Interviewer: A tryptophan sits on a strand of our target, an MmcQ/YjbR family DNA-binding protein, in a site rich in aromatic rings and arginines. The binder is a 72-residue minibinder.

Target: MARARKARESDIDEIALALPRVSKVPGWGGLPSYQVSRKFFVGYRSPRPDAVDAATGERLTDVLVFRVPDEGDKLALVQGDGPWFTTDHFNGYNAVLLRLAHLGELTRDELAEVIVDAWRSQAPKTVVKTWEAERGK

Starting binder: LLELIEQLFPMFAQTELALGEADEGADDENETEGGRRRREAMLAMLEARRQRLEQLIEEYEEMLAAMQAAQQ

The predicted pose of the binder on its target:
Amino acid sequence: MARARKARESDIDEIALALPRVSKVPGWGGLPSYQVSRKFFVGYRSPRPDAVDAATGERLTDVLVFRVPDEGDKLALVQGDGPWFTTDHFNGYNAVLLRLAHLGELTRDELAEVIVDAWRSQAPKTVVKTWEAERGK
Amino acid sequence: LLELIEQLFPMFAQTELALGEADEGADDENETEGGRRRREAMLAMLEARRQRLEQLIEEYEEMLAAMQAAQQ
């Protein structure tokens, strides 16, 4: 129980940069993104018209995008109990969105699982296999 | 417009796939200097294409929002 602490924003940087072949680089709108072999897997999204506060109509300013392996995993996260969502602009694209304001609804371990799955989905298979062999022993 | 936004994401993903493949060439110990220059030129072209696709998505999102607001 004590090991399941709430996720916080600094965990994203720590988890992502511990993975092989990851670079933190400017992405869309110049905001931070994490890439493996030049493929984005986690990134900050600038305020966009599809992601707004329902009460005020104002564009959300704290949205992150996480790649997911396939549509099944996307639906599992969006339809689950967690803070994951999507918008119609992402129809057909395997990614889910998360607000930083809701990040603390996840444990660090839950966040790490999604980040690692995002990385695995974009990383070269040989890199993934090597990484998993080193950890699975 | 939403259909156009949805069509651009697969093109973005395909460009990222090509970037990953070109970037993996950096691991080739036998790559010649000429080969490296061609790979780097390809990377630069693909980065520019990705950036252009991102820009188009953003422009179409703004146009869609403006059109939807006008319907109100």
């Amino acid at each position: 129980m004590a090991r399941a602490r709430k996720a916080r924003e600094s965990d994203i940087d720590e988890i992502a940069l511990a993975l092989p072949r990851v670079s933190k680089v400017p992405g869309w709108g110049g905001l931070p993104s994490y890439q493996v072999s030049r493929k984005f897997f986690v990134g900050y999204r600038s305020p966009r018209p599809d992601a707004v506060d329902a009460a005020t109509g104002e564009r959300l300013t704290d949205v992150l995008v996480f790649r997911v392996p396939d549509e099944g995993d996307k639906l599992a996260l969006v339809q689950g109990d967690g803070p994951w969502f999507t918008t119609d602009h992402f129809n057909g694209y395997n990614a889910v969105l998360l607000r930083l304001a809701h990040l603390g609804e996840l444990t660090r371990d839950e966040l790490a699982e999604v980040i690692v799955d995002a990385w695995r989905s974009q990383a070269p298979k040989t890199v993934v296999k090597t990484w998993e062999a080193e950890r699975g022993k | 417009l939403l259909e156009l936004i949805e069509q651009l994401f697969p093109m973005f993903a395909q460009t990222e796939l090509a970037l990953g493949e070109a970037d993996e060439g950096a691991d080739d110990e036998n790559e010649t200097e000429g080969g490296r220059r061609r790979r780097e030129a390809m990377l630069a072209m693909l980065e520019a294409r990705r950036q252009r696709l991102e820009q188009l998505i953003e422009e179409y999102e703004e146009m869609l929002a403006a059109m939807q607001a006008a319907q109100q």

How do they meet?

Designer: Through two binder helices, which lie against that tryptophan, Trp28, and offer acidic side chains to the target's arginines. Every structure and outcome here comes from computation, not from measurement. Each step is compared with the reference, the best design so far.

Interviewer: Suppose the binder carries Glu54Trp+Glu62Tyr. Does it become a poorer binder?

Designer: Yes, a far poorer one is predicted. In the reference's second helix, Glu54 hydrogen-bonds to target Trp28, and Glu62 forms salt bridges with target Arg48 and Arg59. The variant cannot be placed reliably, so lost charge pairing and excess bulk are only possible explanations.

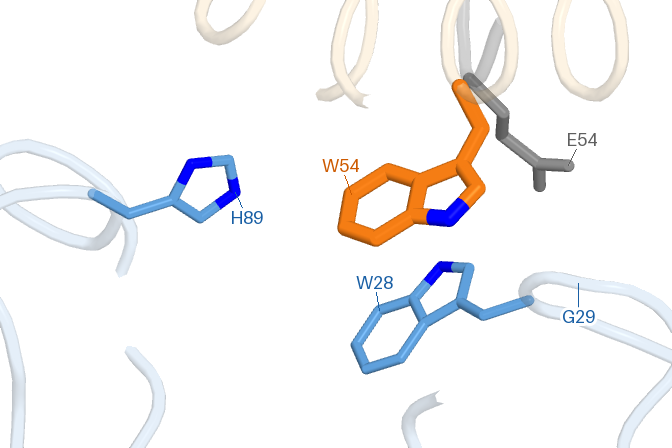
Glu54Trp beside target Trp28, Gly29 and His89, with the old side chain gray, the new one orange and target residues blue. The close-ups each come from a single predicted structure, whose polar contacts are dashed; the discussion ignores those that don't recur across predictions.

Interviewer: Does Leu17Asp+Glu54Met raise, lower or preserve binding?

Designer: It raises predicted binding greatly, and this variant becomes the reference. On the first helix, Leu17 only grazes target Lys39, whereas aspartate forms a salt bridge with it. Methionine gives up the hydrogen bond to target Trp28 but lies against Gly27, Trp28 and Phe40, a surface that plausibly suits a flexible, nonpolar chain. Either substitution, or both, could supply the gain.

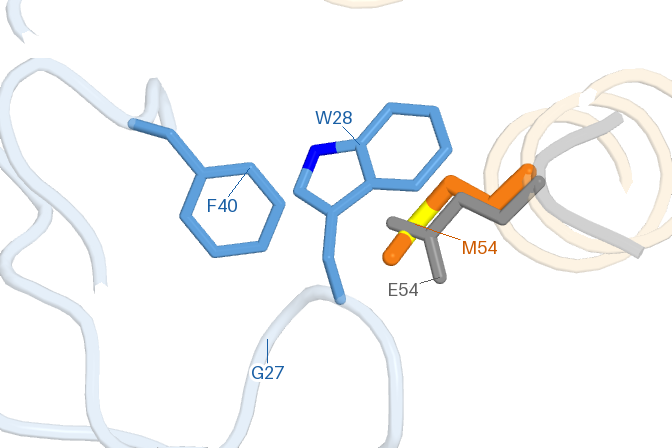
Glu54Met with target Gly27, Trp28 and Phe40.

Interviewer: Would Leu2Glu+Glu61Val make the binder better?

Designer: Probably not; the prediction looks unchanged, so the reference stays. Binder position 2 lets go of target Asp88 and His89, and nearby Ile5 and Glu6 lose contacts too. On the second helix, valine trades Glu61's salt bridges with target Arg45 and Arg48 for packing against that loop. Removing a negative charge beside target Asp50 may offset the losses.

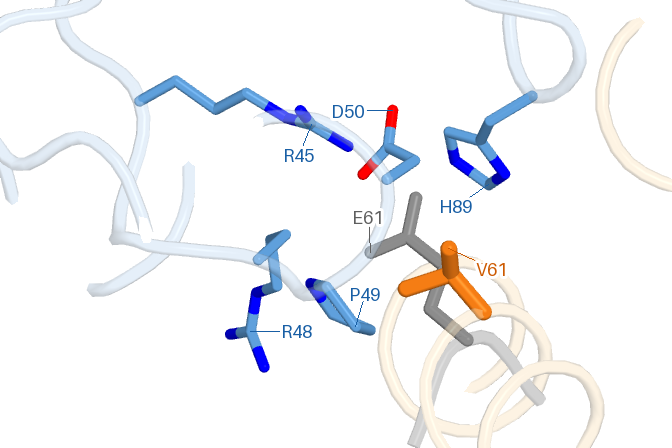
Glu61Val with target Arg45, Arg48, Pro49, Asp50 and His89.

Interviewer: What does Asp17Asn+Glu47His do to affinity?

Designer: Predicted affinity drops sharply. Asparagine keeps a hydrogen bond to target Lys39 but loses the salt bridge. On the second helix, Glu47 pairs with target Arg38, which histidine scarcely reaches. Binder Arg50 and Met54 also leave target Phe40. This basic patch seems to prefer full negative charges.

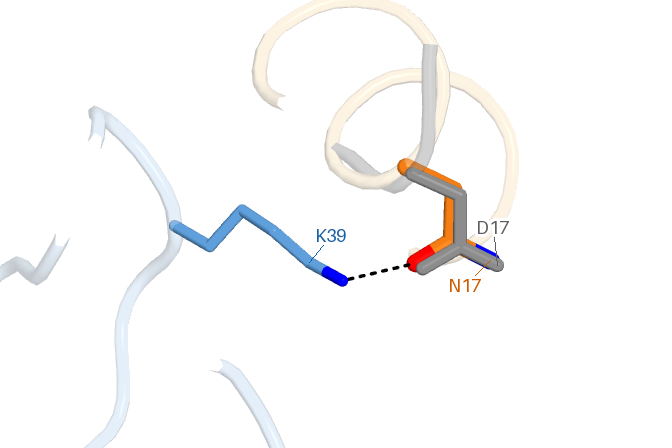
Asp17Asn with target Lys39.

Interviewer: My budget covers only variants that improve binding. Does Glu6Gln+Pro10Leu qualify?

Designer: It qualifies; predicted binding goes up, and both substitutions join the reference. Position 6 switches its hydrogen bond from target Asn91 to the backbone of Asp88, an acidic residue that neutral glutamine may approach more easily. Leucine, like proline, only brushes target Gly92, but it may steady the first helix by restoring a backbone hydrogen-bond donor. Some contacts disappear, including binder Glu16's salt bridge with target Arg67, so contacts alone don't explain the gain.

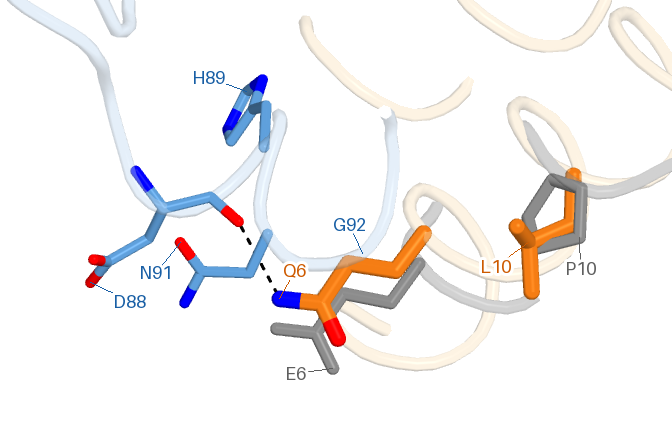
Glu6Gln+Pro10Leu with target Asp88, His89, Asn91 and Gly92.

Interviewer: Does Gln6Val+Asp17Pro retain, exceed or fall short of the reference's binding?

Designer: It falls far short in the prediction, with no dependable bound structure. Valine's side chain cannot make Gln6's hydrogen bond to target Asp88, and proline cannot replace Asp17's charge at target Lys39. Proline may also distort the first helix.

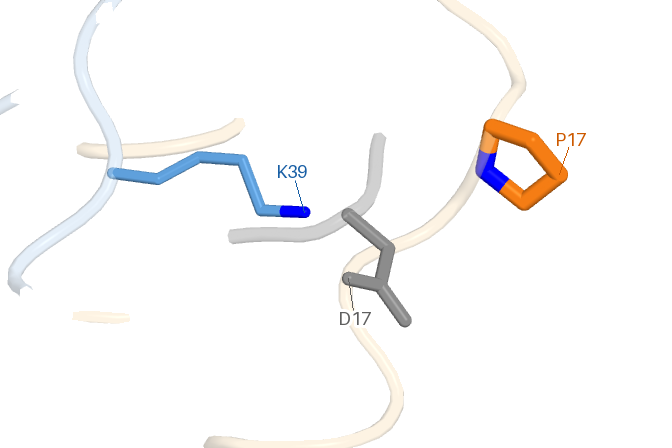
Asp17Pro near target Lys39, with the variant laid onto the reference's pose.

Interviewer: With Leu2Thr+Leu43Trp present, is the binder poorer?

Designer: Yes, it is predicted to be much poorer. Threonine keeps Leu2's contact with target Asp88 but loses His89. On the second helix, tryptophan rests against target Arg38 as leucine does, yet binder Glu47's salt bridge to that arginine disappears. The large ring may disturb the pairing, and new contacts with target Phe40 and Arg67 apparently don't compensate.

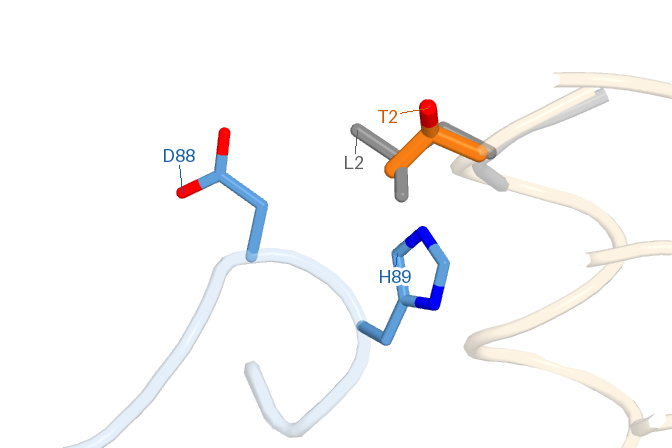
Leu2Thr with target Asp88 and His89.

Interviewer: Is binding raised, lowered or preserved by Phe9Asn+Glu16Tyr?

Designer: Lowered, and steeply, the prediction says. In the reference's first helix, Phe9 nestles among target Trp28, His89, Phe90 and Tyr93, while Glu16 lies against target Lys39 and hydrogen-bonds to the backbone of Phe40. The variant's placement is uncertain, but small, polar asparagine seems ill suited to an aromatic cluster, and tyrosine may not fit where glutamate does.

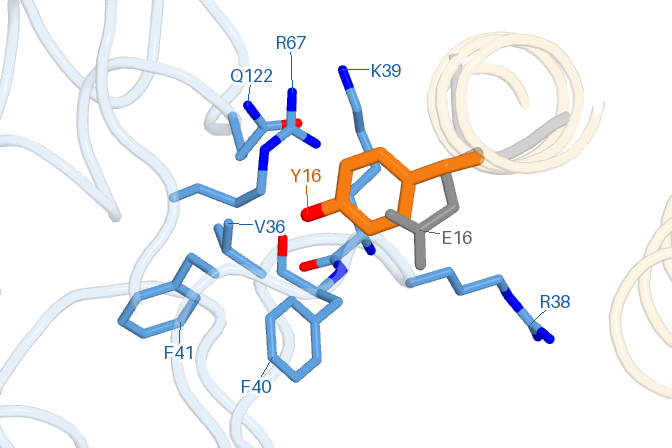
Glu16Tyr laid onto the reference's pose, among target residues including Arg38, Lys39, Phe40 and Arg67.

Interviewer: Would Phe9Val+Glu61Arg improve the binder?

Designer: Probably not; it looks far worse computationally, and no trustworthy complex emerges. Valine is nonpolar but probably too short to replace Phe9 among the target's rings. Arginine would put a positive charge where Glu61 pairs with target Arg45 and Arg48. Either could be responsible.

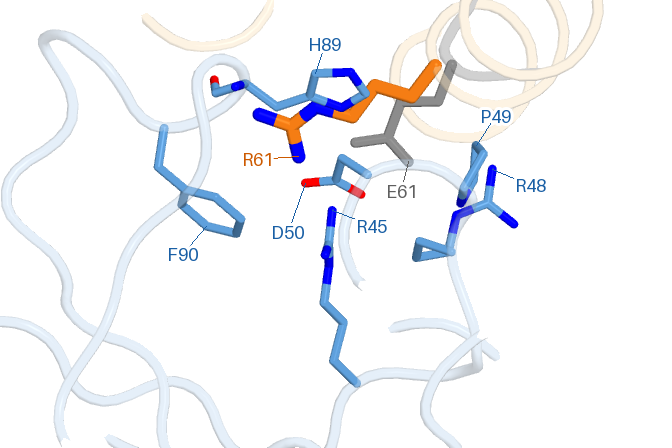
Glu61Arg laid onto the reference's pose, near target residues including Arg45, Arg48, Asp50 and His89.

Interviewer: How does Leu2Lys+Met54Phe affect affinity?

Designer: Computed affinity decreases greatly. Lysine loses Leu2's hold on target Asp88 and His89. Phenylalanine still meets target Trp28, but touches Gly29 instead of Gly27, while binder Ile57 comes off Trp28 and binder Glu16 loses packing. A rigid ring may fit less well than methionine, though the lysine clouds that reading.

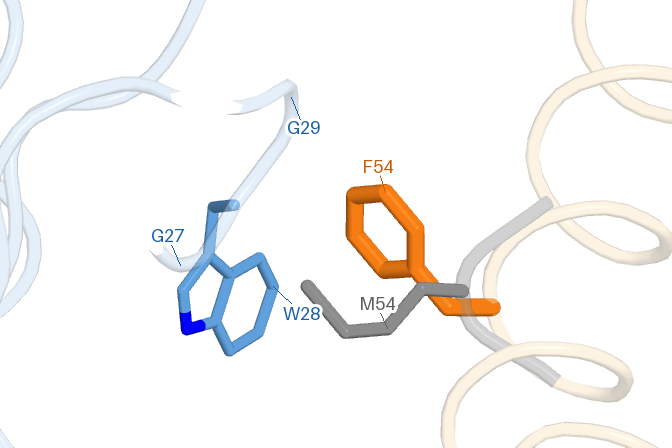
Met54Phe with target Gly27, Trp28 and Gly29.

Interviewer: If I pay only for improved binding, does Gly20Trp+Asp23Gln qualify?

Designer: It doesn't; expected binding goes down. On the first helix, Gly20 hardly meets the target, whereas tryptophan lies against its Lys39 and Pro124. Glutamine reduces Asp23's salt bridge with target Arg38 to a hydrogen bond. The lost charge may matter more than the added surface.

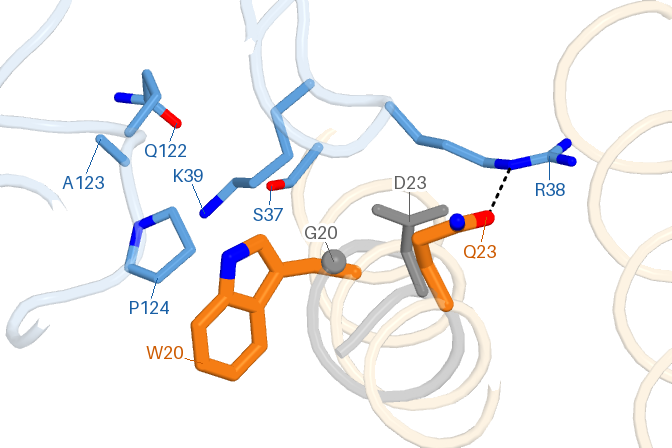
Gly20Trp+Asp23Gln with target residues including Ser37, Arg38, Lys39 and Pro124.

Interviewer: Does Leu10Phe+Asp27His match, beat or trail the reference?

Designer: It roughly matches it in predicted binding, and isn't carried forward. Phenylalanine finds no lasting partner where Leu10 skims target Gly92. Further along the first helix, histidine replaces Asp27's salt bridge to target Arg21 with a hydrogen bond and packing, perhaps an even exchange.

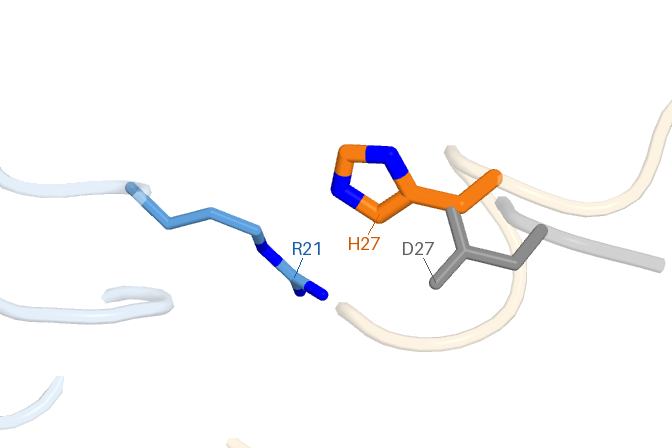
Asp27His with target Arg21.

Interviewer: Suppose we have Ala13Val+Met54Thr. Is that a poorer binder?

Designer: Yes, poorer as modelled. On the first helix, valine touches target Tyr93 just as alanine does. Threonine keeps target Trp28 but loses Met54's contact with Gly27. Its shorter reach may be the cost, although valine's extra bulk could contribute, and both new residues branch near the backbone, which helices tend to disfavor.

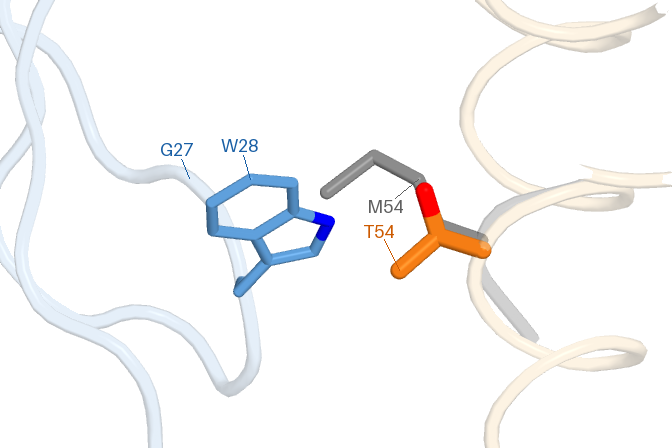
Met54Thr with target Gly27 and Trp28.

Interviewer: Does Gln6Lys+Glu62Tyr strengthen, weaken or preserve binding?

Designer: It weakens predicted binding severely. Neither new side chain keeps a steady partner, so the hydrogen bond to target Asp88 and the salt bridges from position 62 to target Arg48 and Arg59 vanish. Binder Leu2 and Ile5 also come away from target His89. Glu62Tyr again accompanies a large loss, but again shares it with another substitution.

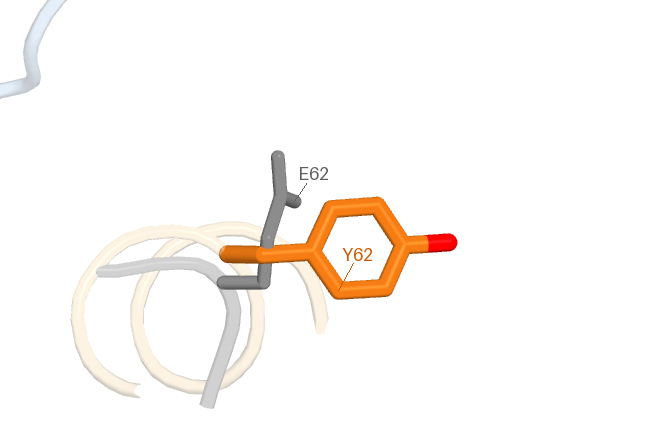
Glu62Tyr, with the old binder laid onto the new pose and no target residue close enough to draw.

Interviewer: Would Phe12Arg+Glu24Ile give a better binder?

Designer: Probably not; the prediction is worse. On the first helix, Phe12 rests against target Trp28 and Tyr93, which arginine only grazes. Binder Phe9 loses Trp28 as well, and binder Glu16 loses packing. Isoleucine keeps Glu24's contact with target Pro124, so the missing ring is the likelier cause, though it isn't isolated.

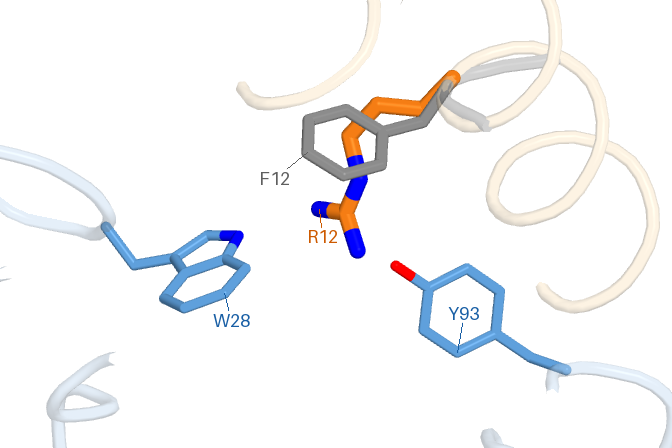
Phe12Arg with target Trp28 and Tyr93.

Interviewer: What is the effect of Leu10Ile+Arg50Lys on affinity?

Designer: None is discernible in the prediction, so the reference stands. Isoleucine, like leucine, makes only glancing contact with target Gly92. On the second helix, lysine preserves Arg50's hydrogen bond to the backbone of target Arg38, suggesting that either long, positive donor serves.

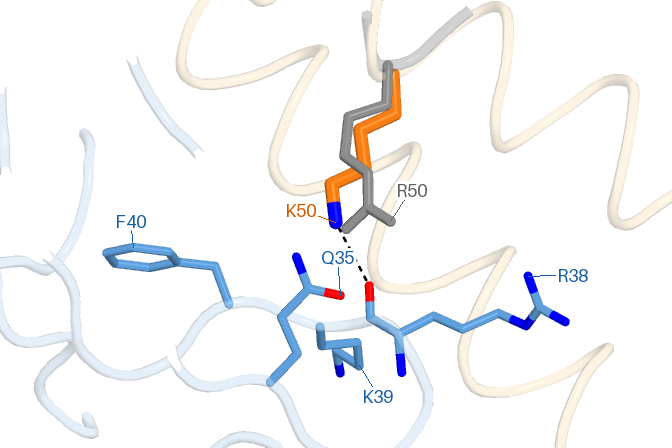
Arg50Lys with target Gln35, Arg38, Lys39 and Phe40.

Interviewer: Which design ranks best overall?

Designer: The one carrying Glu6Gln+Pro10Leu+Leu17Asp+Glu54Met. It is predicted to bind far better than the start, and its interface is modelled with confidence.

Its sequence: LLELIQQLFLMFAQTEDALGEADEGADDENETEGGRRRREAMLAMLEARRQRLMQLIEEYEEMLAAMQAAQQ

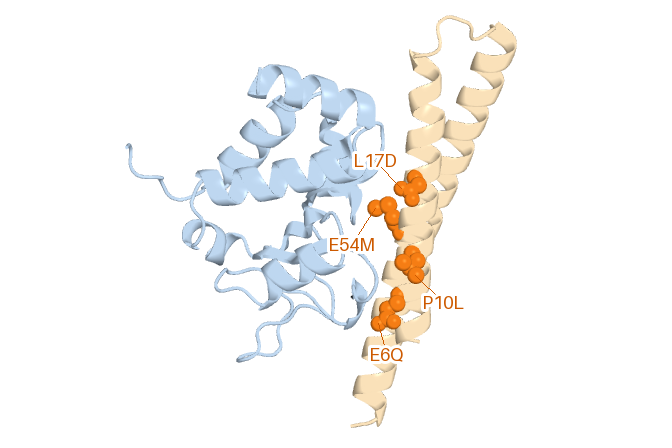
The whole final complex, with the target pale blue, the binder pale orange and the side chains that differ from the start as orange spheres.

Interviewer: So what does this target want from a binder?

Designer: The substitutions come in pairs, so single-position preferences are inferences. The predictions favor nonpolar cover for the target's aromatic patch around Trp28 and Tyr93: phenylalanines at binder positions 9 and 12, a small alanine at 13 and a flexible methionine at 54. They also favor acids facing the target's basic residues, with Asp17 at Lys39, Asp23 and Glu47 at Arg38, and Glu62 at Arg48 and Arg59. Binder Gln6, Glu16 and either arginine or lysine at 50 supply hydrogen bonds to the target's backbone.

There appears to be latitude at binder position 10, where leucine, isoleucine and phenylalanine fare alike, and room for histidine at 27 or valine at 61. Leucine at 2 is a cautious choice on mixed evidence. The predictions argue against proline in the first helix, large rings at 43 or 54, a short side chain at 54, a positive charge at 61, removing the rings at 9 and 12, and neutralizing the acids that face target Arg38 and Lys39.